# Designing a minibinder for an ATP synthase delta/epsilon subunit

The target is a Chloroflexota protein containing the N-terminal domain of the ATP synthase F1 delta/epsilon subunit. Its binding site spans strands, neighboring loops and a largely helical stretch near the C-terminus.

Target sequence: MGFEPLRVMVLTPAETLLDVTEVEWVQVQLADGCGIGVYPGHAPLLAETVTAPIRYALKASGEHTLDLEAGILQISEEGVTILTSGSPQPDEDSLPCSVDSARFDRLARELLSRLKTWPENVLVDEEEG

Starting binder, 82 residues: SLPLVLRDFKNYLRVYEVLKEPNYRLWVAENKKGRYWLWVLVTFRGESQLKIFRVKDRKQAEFILSSKGRRELRRIMEDFLN

All structures and outcomes here come from computation, and no affinity has been measured. Each candidate mutates the incumbent, the best binder so far, and is compared with it.

## Candidate 1

Is Asp8 to Asn expected to increase the binder's affinity for the target?

Result: Yes, an increase is expected. In the first helix, Asp8 makes a backbone hydrogen bond to the target's Gln74 but lies near its negatively charged Glu78. Neutral Asn has no lasting contact, so relief of repulsion may be what helps. The binder also shifts, trading some packing for a salt bridge from its Arg35 to target Glu77 and a hydrogen bond from its Trp37 to the backbone of target Gly41. This candidate becomes the incumbent.

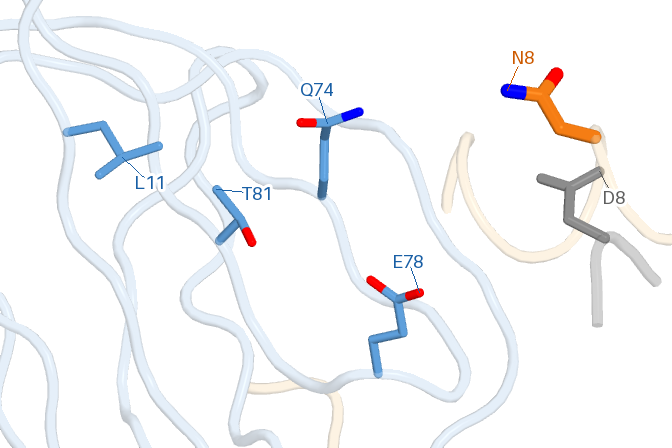
Asp8 to Asn near target Leu11, Gln74, Glu78 and Thr81, with the old side chain gray, the new one orange and target residues blue. The close-ups each come from a single predicted structure, whose polar contacts are dashed; the text follows the consensus of the predictions, so the two can differ.

## Candidate 2

In which direction does Asp79 to Asn push predicted binding?

Result: Nowhere; it stays about level. Both side chains only graze the target's Arg103 from the third helix, so the charge here seems to matter little. The incumbent stays.

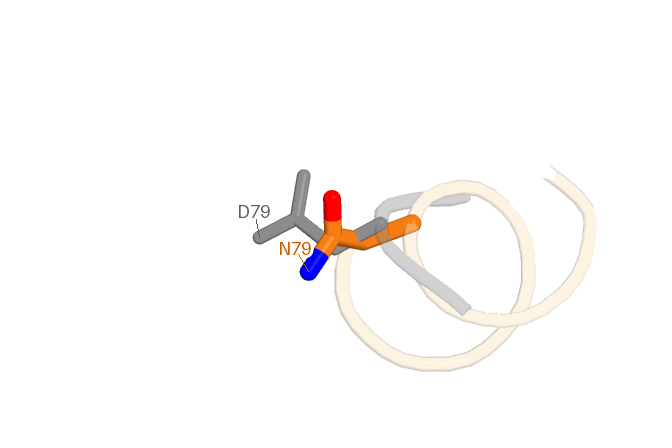
Asp79 to Asn, with no target residue near enough to draw.

## Candidate 3

Does the Trp37 to Tyr variant lose modelled affinity for the target?

Result: Yes, a great deal. From the third strand, Trp37 hydrogen-bonds to the backbone of target Gly41 and rests against target His42 and Ala43. The variant has no reliable docked position. Tyrosine's smaller ring and differently placed donor may fail to replace those contacts in this background, and the mutation is dropped.

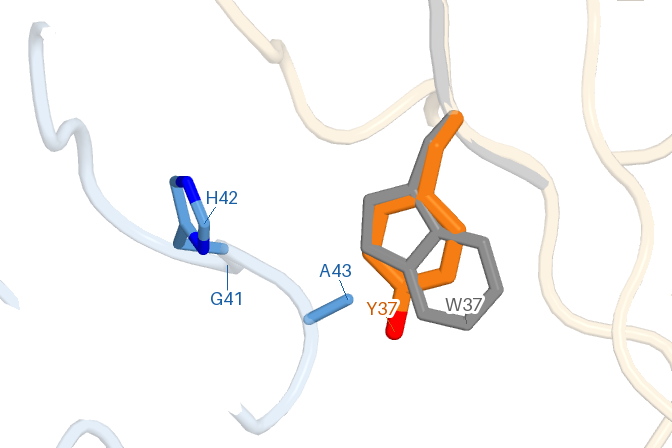
Trp37 to Tyr, overlaid on the earlier pose, with target Gly41, His42 and Ala43.

## Candidate 4

Would Arg35 to Glu, Lys51 to Tyr and Gln60 to Asn together make predicted binding worse or better?

Result: Neither, so the incumbent stays. In the fourth strand, Tyr51 keeps lysine's contact with target Ala108, reaches target Gly37 and Tyr39, and hydrogen-bonds to the backbone of target Phe104. However, Glu35 forfeits the salt bridge to target Glu77. In the second helix, the shorter Asn60 loses glutamine's hydrogen bonds to the backbone of target Leu115 and Trp118. Gains and losses may cancel.

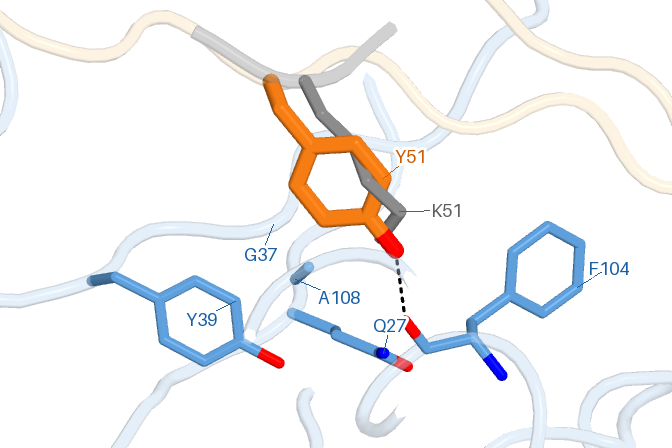
Lys51 to Tyr with target Gln27, Gly37, Tyr39, Phe104 and Ala108.

## Candidate 5

Do Arg54 to Ser, Lys56 to Tyr and Phe63 to Tyr make the modelled binder stickier?

Result: No, far less sticky, and the candidate is set aside. In the incumbent, Arg54 lies against target Phe3 and Gly41, the loop residue Lys56 pairs with target Glu120, and Phe63 covers target Trp118, Pro119 and Val122. No convincing complex emerges for the variant. Shortening Arg54, removing an ion pair or adding a hydroxyl to a greasy patch could each be responsible.

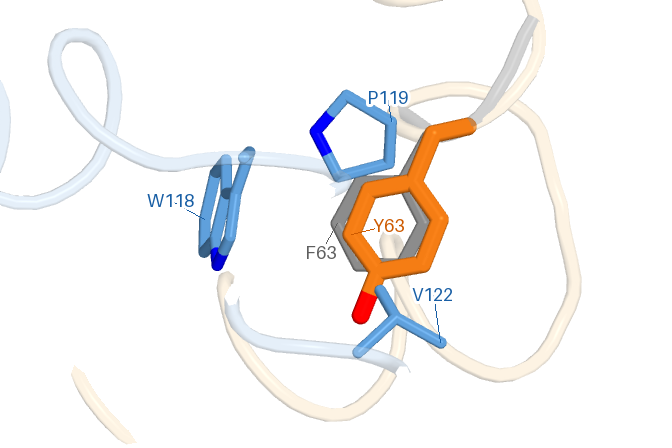
Phe63 to Tyr, overlaid on the earlier pose, with target Trp118, Pro119 and Val122.

## Candidate 6

Is Phe9 to Gln expected to raise affinity?

Result: No; a decrease is expected, and the incumbent stands. Phe9, in the first helix, sits against the target's Leu45, whereas polar Gln finds no steady partner. The binder moves, losing the salt bridge at Arg35 and the hydrogen bond at Trp37. The ring may help hold this side of the binder in position.

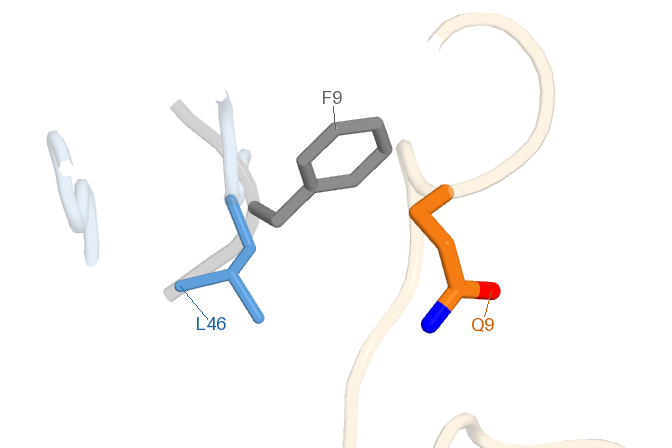
Phe9 to Gln with target Leu46, the old binder overlaid on the new pose.

## Candidate 7

Which way does Leu73 to Phe move predicted binding?

Result: Sharply downward, so Leu stays. It meets the target's Trp118 from the third helix, and with Phe the model cannot place the binder confidently. Since both residues are hydrophobic, the likely problem is shape: a rigid ring may crowd the tryptophan or the binder's own core.

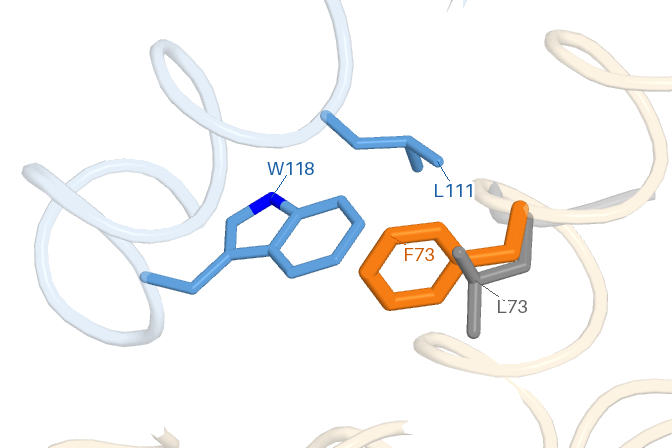
Leu73 to Phe, overlaid on the earlier pose, with target Leu111 and Trp118.

## Candidate 8

Does the variant with Phe9 to Leu, Arg54 to Glu and Met77 to Leu lose predicted affinity?

Result: Yes, affinity is lost, and the incumbent remains. Leu9 contacts target Leu46 instead of Leu45. Glu54 gives up arginine's packing on target Phe3 and Gly41, and Leu77 only brushes target Leu107, which methionine lies against. The binder shifts and sheds the same two polar links as in candidate 6. That resemblance suggests a role for position 9 without isolating it.

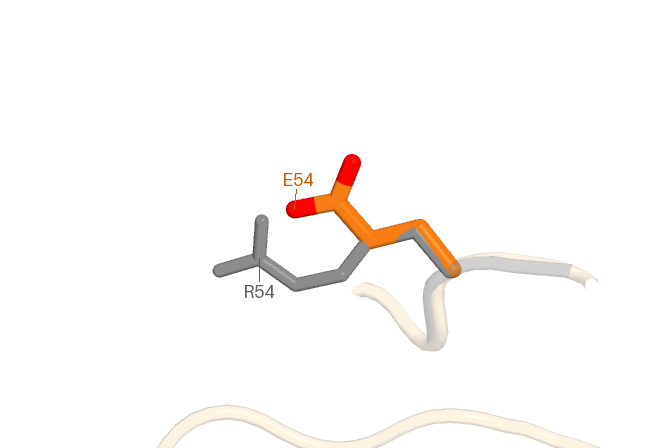
Arg54 to Glu, the old binder overlaid on the new pose, with no target residue near enough to draw.

## Candidate 9

Hypothetically, would Phe53 to Ile, Ile64 to Val and Glu72 to Gln make this binder worse or better?

Result: Much worse in the model, with no dependable pose, so none is kept. Phe53 extends from the fourth strand into a hydrophobic patch of target Tyr39, Ala108, Leu111, Leu112 and Leu115. Ile64 and Glu72 both touch target Trp118, and Glu72 also pairs with target Arg114. Two smaller side chains and a missing charge plausibly undermine this region, though their effects cannot be separated.

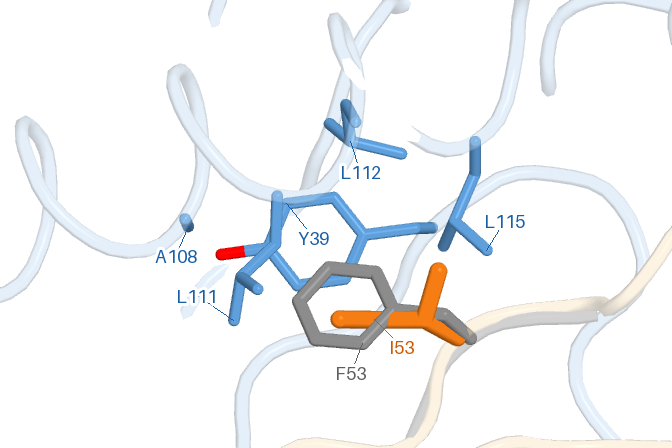
Phe53 to Ile, overlaid on the earlier pose, with target Tyr39, Ala108, Leu111, Leu112 and Leu115.

## Candidate 10

Are Trp27 to Tyr, Trp37 to Tyr and Lys51 to Tyr predicted to make the binder stickier?

Result: Yes, much stickier, and this becomes the incumbent. Where Lys51 touches target Phe104 and Ala108, Tyr51 spreads over target Gly37, Tyr39 and Ala108 and hydrogen-bonds to the backbone of Phe104. The binder's neighboring Ser48, Gln49 and Leu50 gain packing along target Cys34, Gly35 and Ile36. Tyr37 retains only target Ala43, and position 27, in the second strand, has no steady contact before or after.

Tyr51 is a tempting explanation, but it brings no net gain in candidate 4, and Tyr37 alone is strongly unfavorable in candidate 3. The credit belongs to the combination.

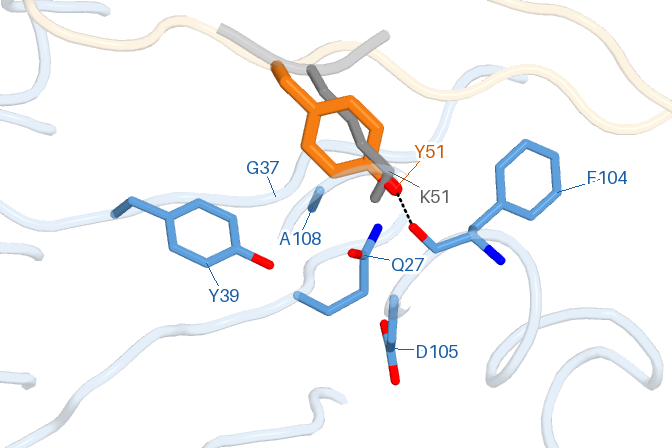
Lys51 to Tyr with target Gln27, Gly37, Tyr39, Phe104, Asp105 and Ala108.

## Candidate 11

Is Asn8 to Trp expected to increase affinity?

Result: No; essentially no change is expected, and Asn stays. Asn8 just skims target Leu45, while Trp lies against target Leu45 and Ala47 and hydrogen-bonds to the backbone of target Leu46. These added contacts bring no evident benefit, for reasons the structure leaves unclear.

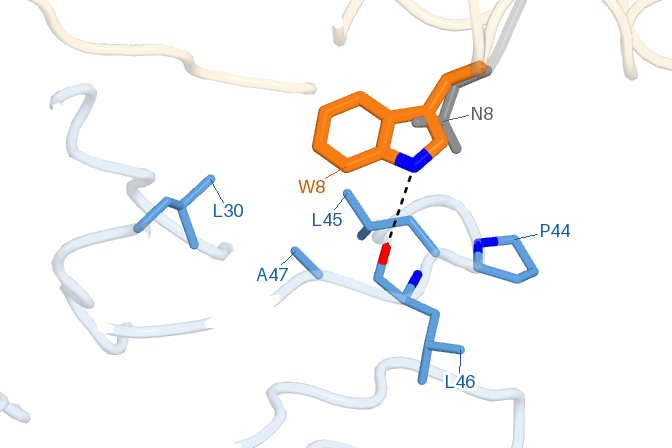
Asn8 to Trp with target Leu30, Pro44, Leu45, Leu46 and Ala47.

## Candidate 12

In which direction do Phe44 to Lys, Glu47 to Tyr and Gln49 to Val push predicted binding?

Result: Steeply downward, leaving the incumbent in place. Phe44, in the third strand, covers target Asp100, Arg103 and Phe104, but Lys hardly reaches Phe104. In the fourth strand, Tyr47 removes a negative charge near target Asp100 but loses the hydrogen bond to target Ser98. Val49 cannot make glutamine's hydrogen bond to target Gln27. The salt bridge from binder Arg45 to target Asp100 also disappears. Together, these losses probably outweigh any relief of repulsion.

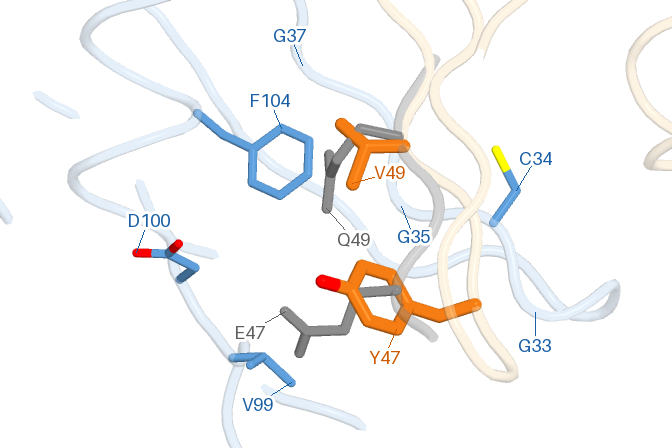
Gln49 to Val and Glu47 to Tyr with target Gly33, Cys34, Gly35, Gly37, Val99, Asp100 and Phe104.

## Candidate 13

Does the Phe44 to Tyr variant lose modelled affinity?

Result: No, affinity is roughly preserved. Tyr keeps the ring and the same packing against target Asp100, Arg103 and Phe104. This partly polar spot apparently tolerates a hydroxyl without rewarding it, and the incumbent keeps Phe.

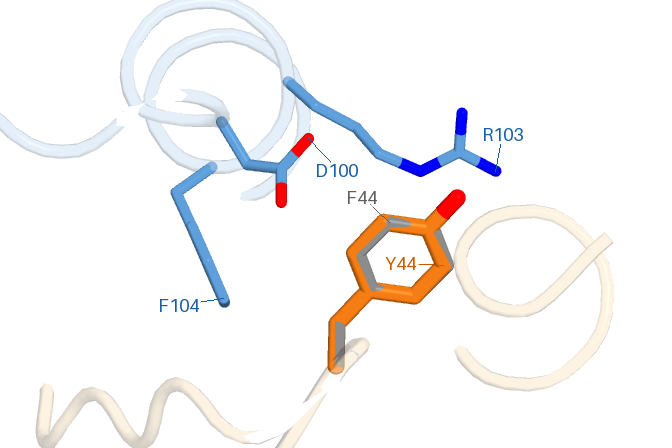
Phe44 to Tyr with target Asp100, Arg103 and Phe104.

## Candidate 14

Would Tyr37 to Asp, Ile64 to Leu and Lys68 to Glu make predicted binding worse or better?

Result: Far worse, so they are discarded. Asp37 has little of tyrosine's contact with target Ala43, and the binder's Arg35 loses its salt bridge. In the third helix, Lys68 touches target Val122 and hydrogen-bonds to the backbone of target Leu123, while Glu does neither. Leu64 keeps target Trp118 and adds Leu115. The two new acids are the likelier culprits, given the target's many acidic residues, but neither is tested alone.

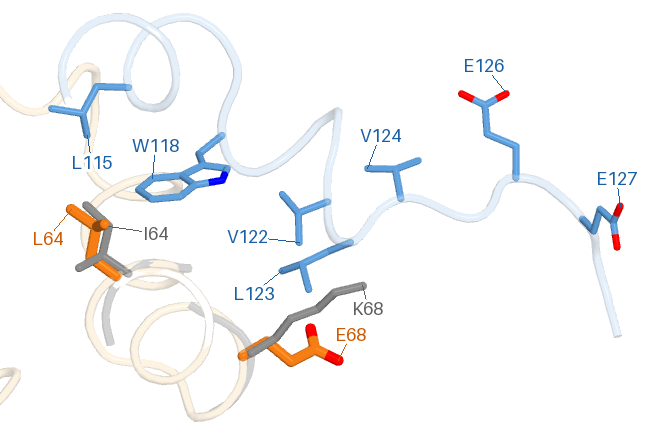
Lys68 to Glu and Ile64 to Leu with target Leu115, Trp118, Val122, Leu123, Val124, Glu126 and Glu127.

## Candidate 15

Do Phe44 to Tyr, Phe53 to Val and Phe63 to Ile make the modelled binder stickier?

Result: No, much less sticky, with no trustworthy pose, and the incumbent holds. Tyr44 is tolerated alone, which directs suspicion toward the other two. Val53 probably underfills the patch around target Leu111, Leu112 and Leu115, while Ile63 offers no flat ring to target Trp118 and Pro119.

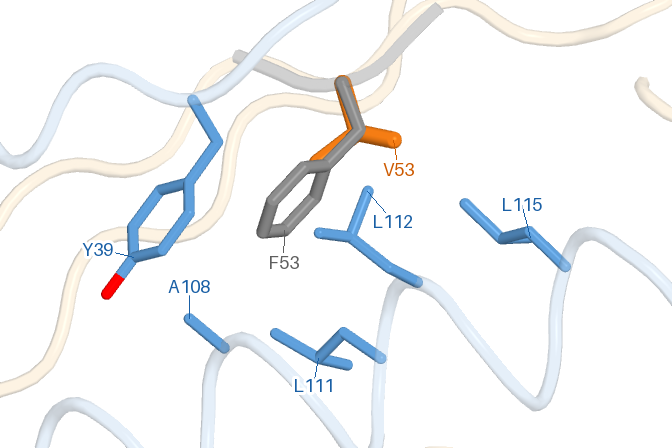
Phe53 to Val with target Tyr39, Ala108, Leu111, Leu112 and Leu115.

## Candidate 16

Is Arg71 to Lys expected to strengthen binding?

Result: No; little change is expected, and Arg stays. This third-helix arginine has no persistent target contact, and Lys only grazes target Asp125. Exchanging positive side chains at the periphery seems to matter little.

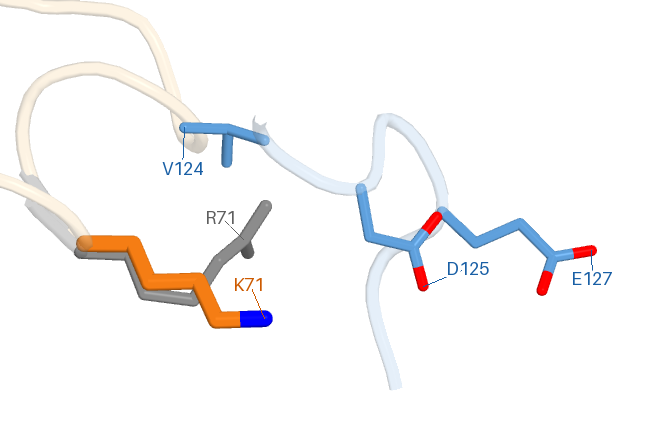
Arg71 to Lys with target Val124, Asp125 and Glu127.

## Candidate 17

Which way do Phe44 to Pro, Phe53 to Tyr and Ile64 to Val move predicted binding?

Result: Far downward, with no reliable docking, so none is adopted. Proline removes the ring facing target Phe104 and may distort the strand. Tyr53 would bring a hydroxyl among the target's leucines, and Val64 offers less surface to target Trp118. Any of these could contribute.

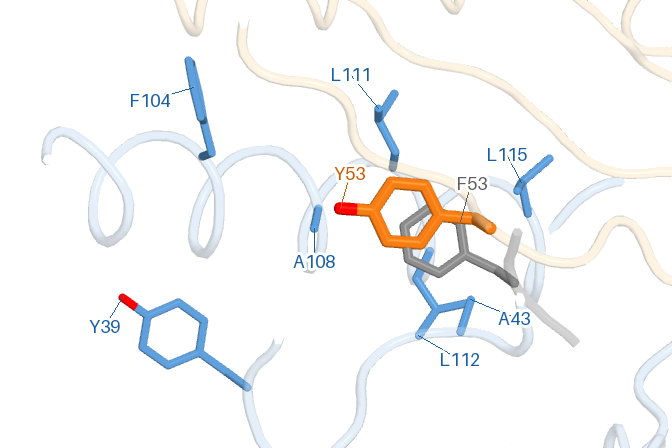
Phe53 to Tyr with target Tyr39, Ala43, Phe104, Ala108, Leu111, Leu112 and Leu115.

## Candidate 18

Does the Phe44 to Glu variant lose predicted affinity?

Result: Yes, heavily, and Phe is retained. Glu might in principle pair with target Arg103, but it removes the ring from target Phe104 and brings negative charge toward target Asp100. The model finds no convincing pose. Taken with the tolerance for Tyr, this suggests that position 44 needs an aromatic face.

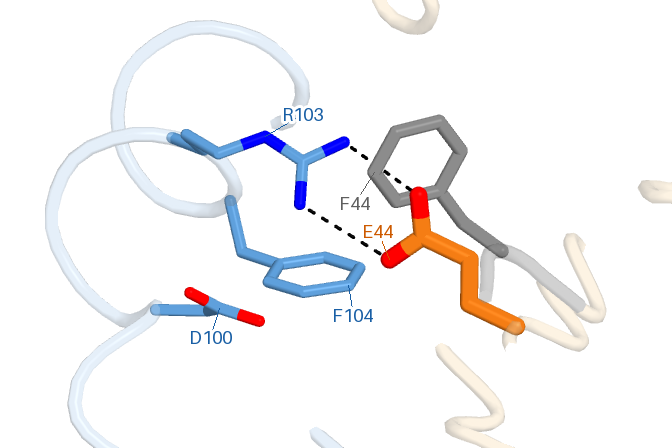
Phe44 to Glu with target Asp100, Arg103 and Phe104.

## Candidate 19

Hypothetically, would Leu2 to Phe, Gln60 to Lys and Ile76 to Leu make this binder worse or better?

Result: Much worse by prediction, so the incumbent stays. Position 2, in a loop, has no steady target contact either way. Lys60 preserves glutamine's hydrogen bonds to the target backbone but loses packing against target Leu115. In the third helix, Ile76 touches target Glu110, Leu111, Arg114 and Trp118, whereas Leu keeps only Arg114. Poorer packing is a plausible cause, although no mutation is isolated.

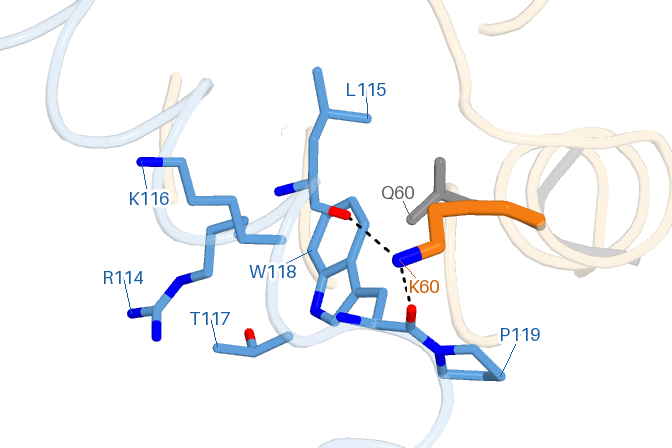
Gln60 to Lys with target Arg114, Leu115, Lys116, Thr117, Trp118 and Pro119.

## The resulting design

The best design is candidate 10, which carries Asp8 to Asn, Trp27 to Tyr, Trp37 to Tyr and Lys51 to Tyr. Its interface is modelled with confidence, and it is predicted to bind far better than the starting binder.

Final sequence: SLPLVLRNFKNYLRVYEVLKEPNYRLYVAENKKGRYYLWVLVTFRGESQLYIFRVKDRKQAEFILSSKGRRELRRIMEDFLN

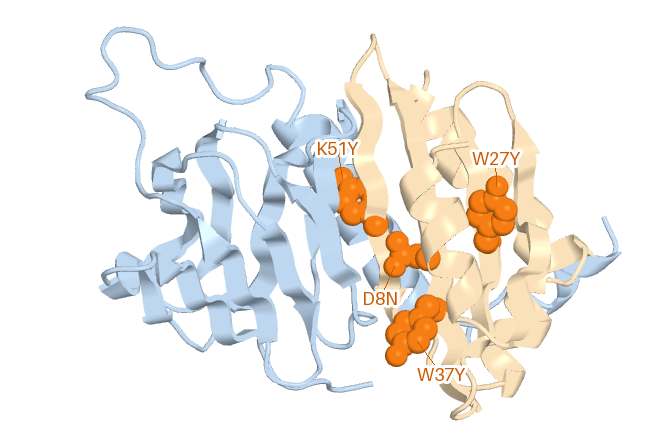
The whole final complex, with the target pale blue, the binder pale orange and side chains that differ from the start as orange spheres.

## What this target wants from a binder

The predictions favor a strand laid alongside the target's own, with binder Ser48 and Leu50 making backbone hydrogen bonds to target Gly35 and Gly37. Aromatic side chains surround this pairing: Phe or Tyr at 44 against target Phe104, Tyr51 between target Tyr39 and the Phe104 helix, and Phe53 among target Leu111, Leu112 and Leu115. Every candidate that replaces Phe53 fares far worse, though always with other mutations present.

Around target Trp118, the models favor closely fitted hydrophobic residues, namely binder Phe63, Ile64, Leu73 and Ile76. Polar partners complete the interface: binder Gln60 and Lys68 bond to the target backbone, while binder Arg35, Arg45 and Glu72 pair with target Glu77, Asp100 and Arg114, respectively.

The predictions argue against an acid at binder position 8 or 44, a bulky ring at 73 and, in the earlier background, Gln in place of Phe9. The swaps tried at 71 and 79 change little. Tyr37 is favored only together with Tyr27 and Tyr51, so the three are best kept as a set.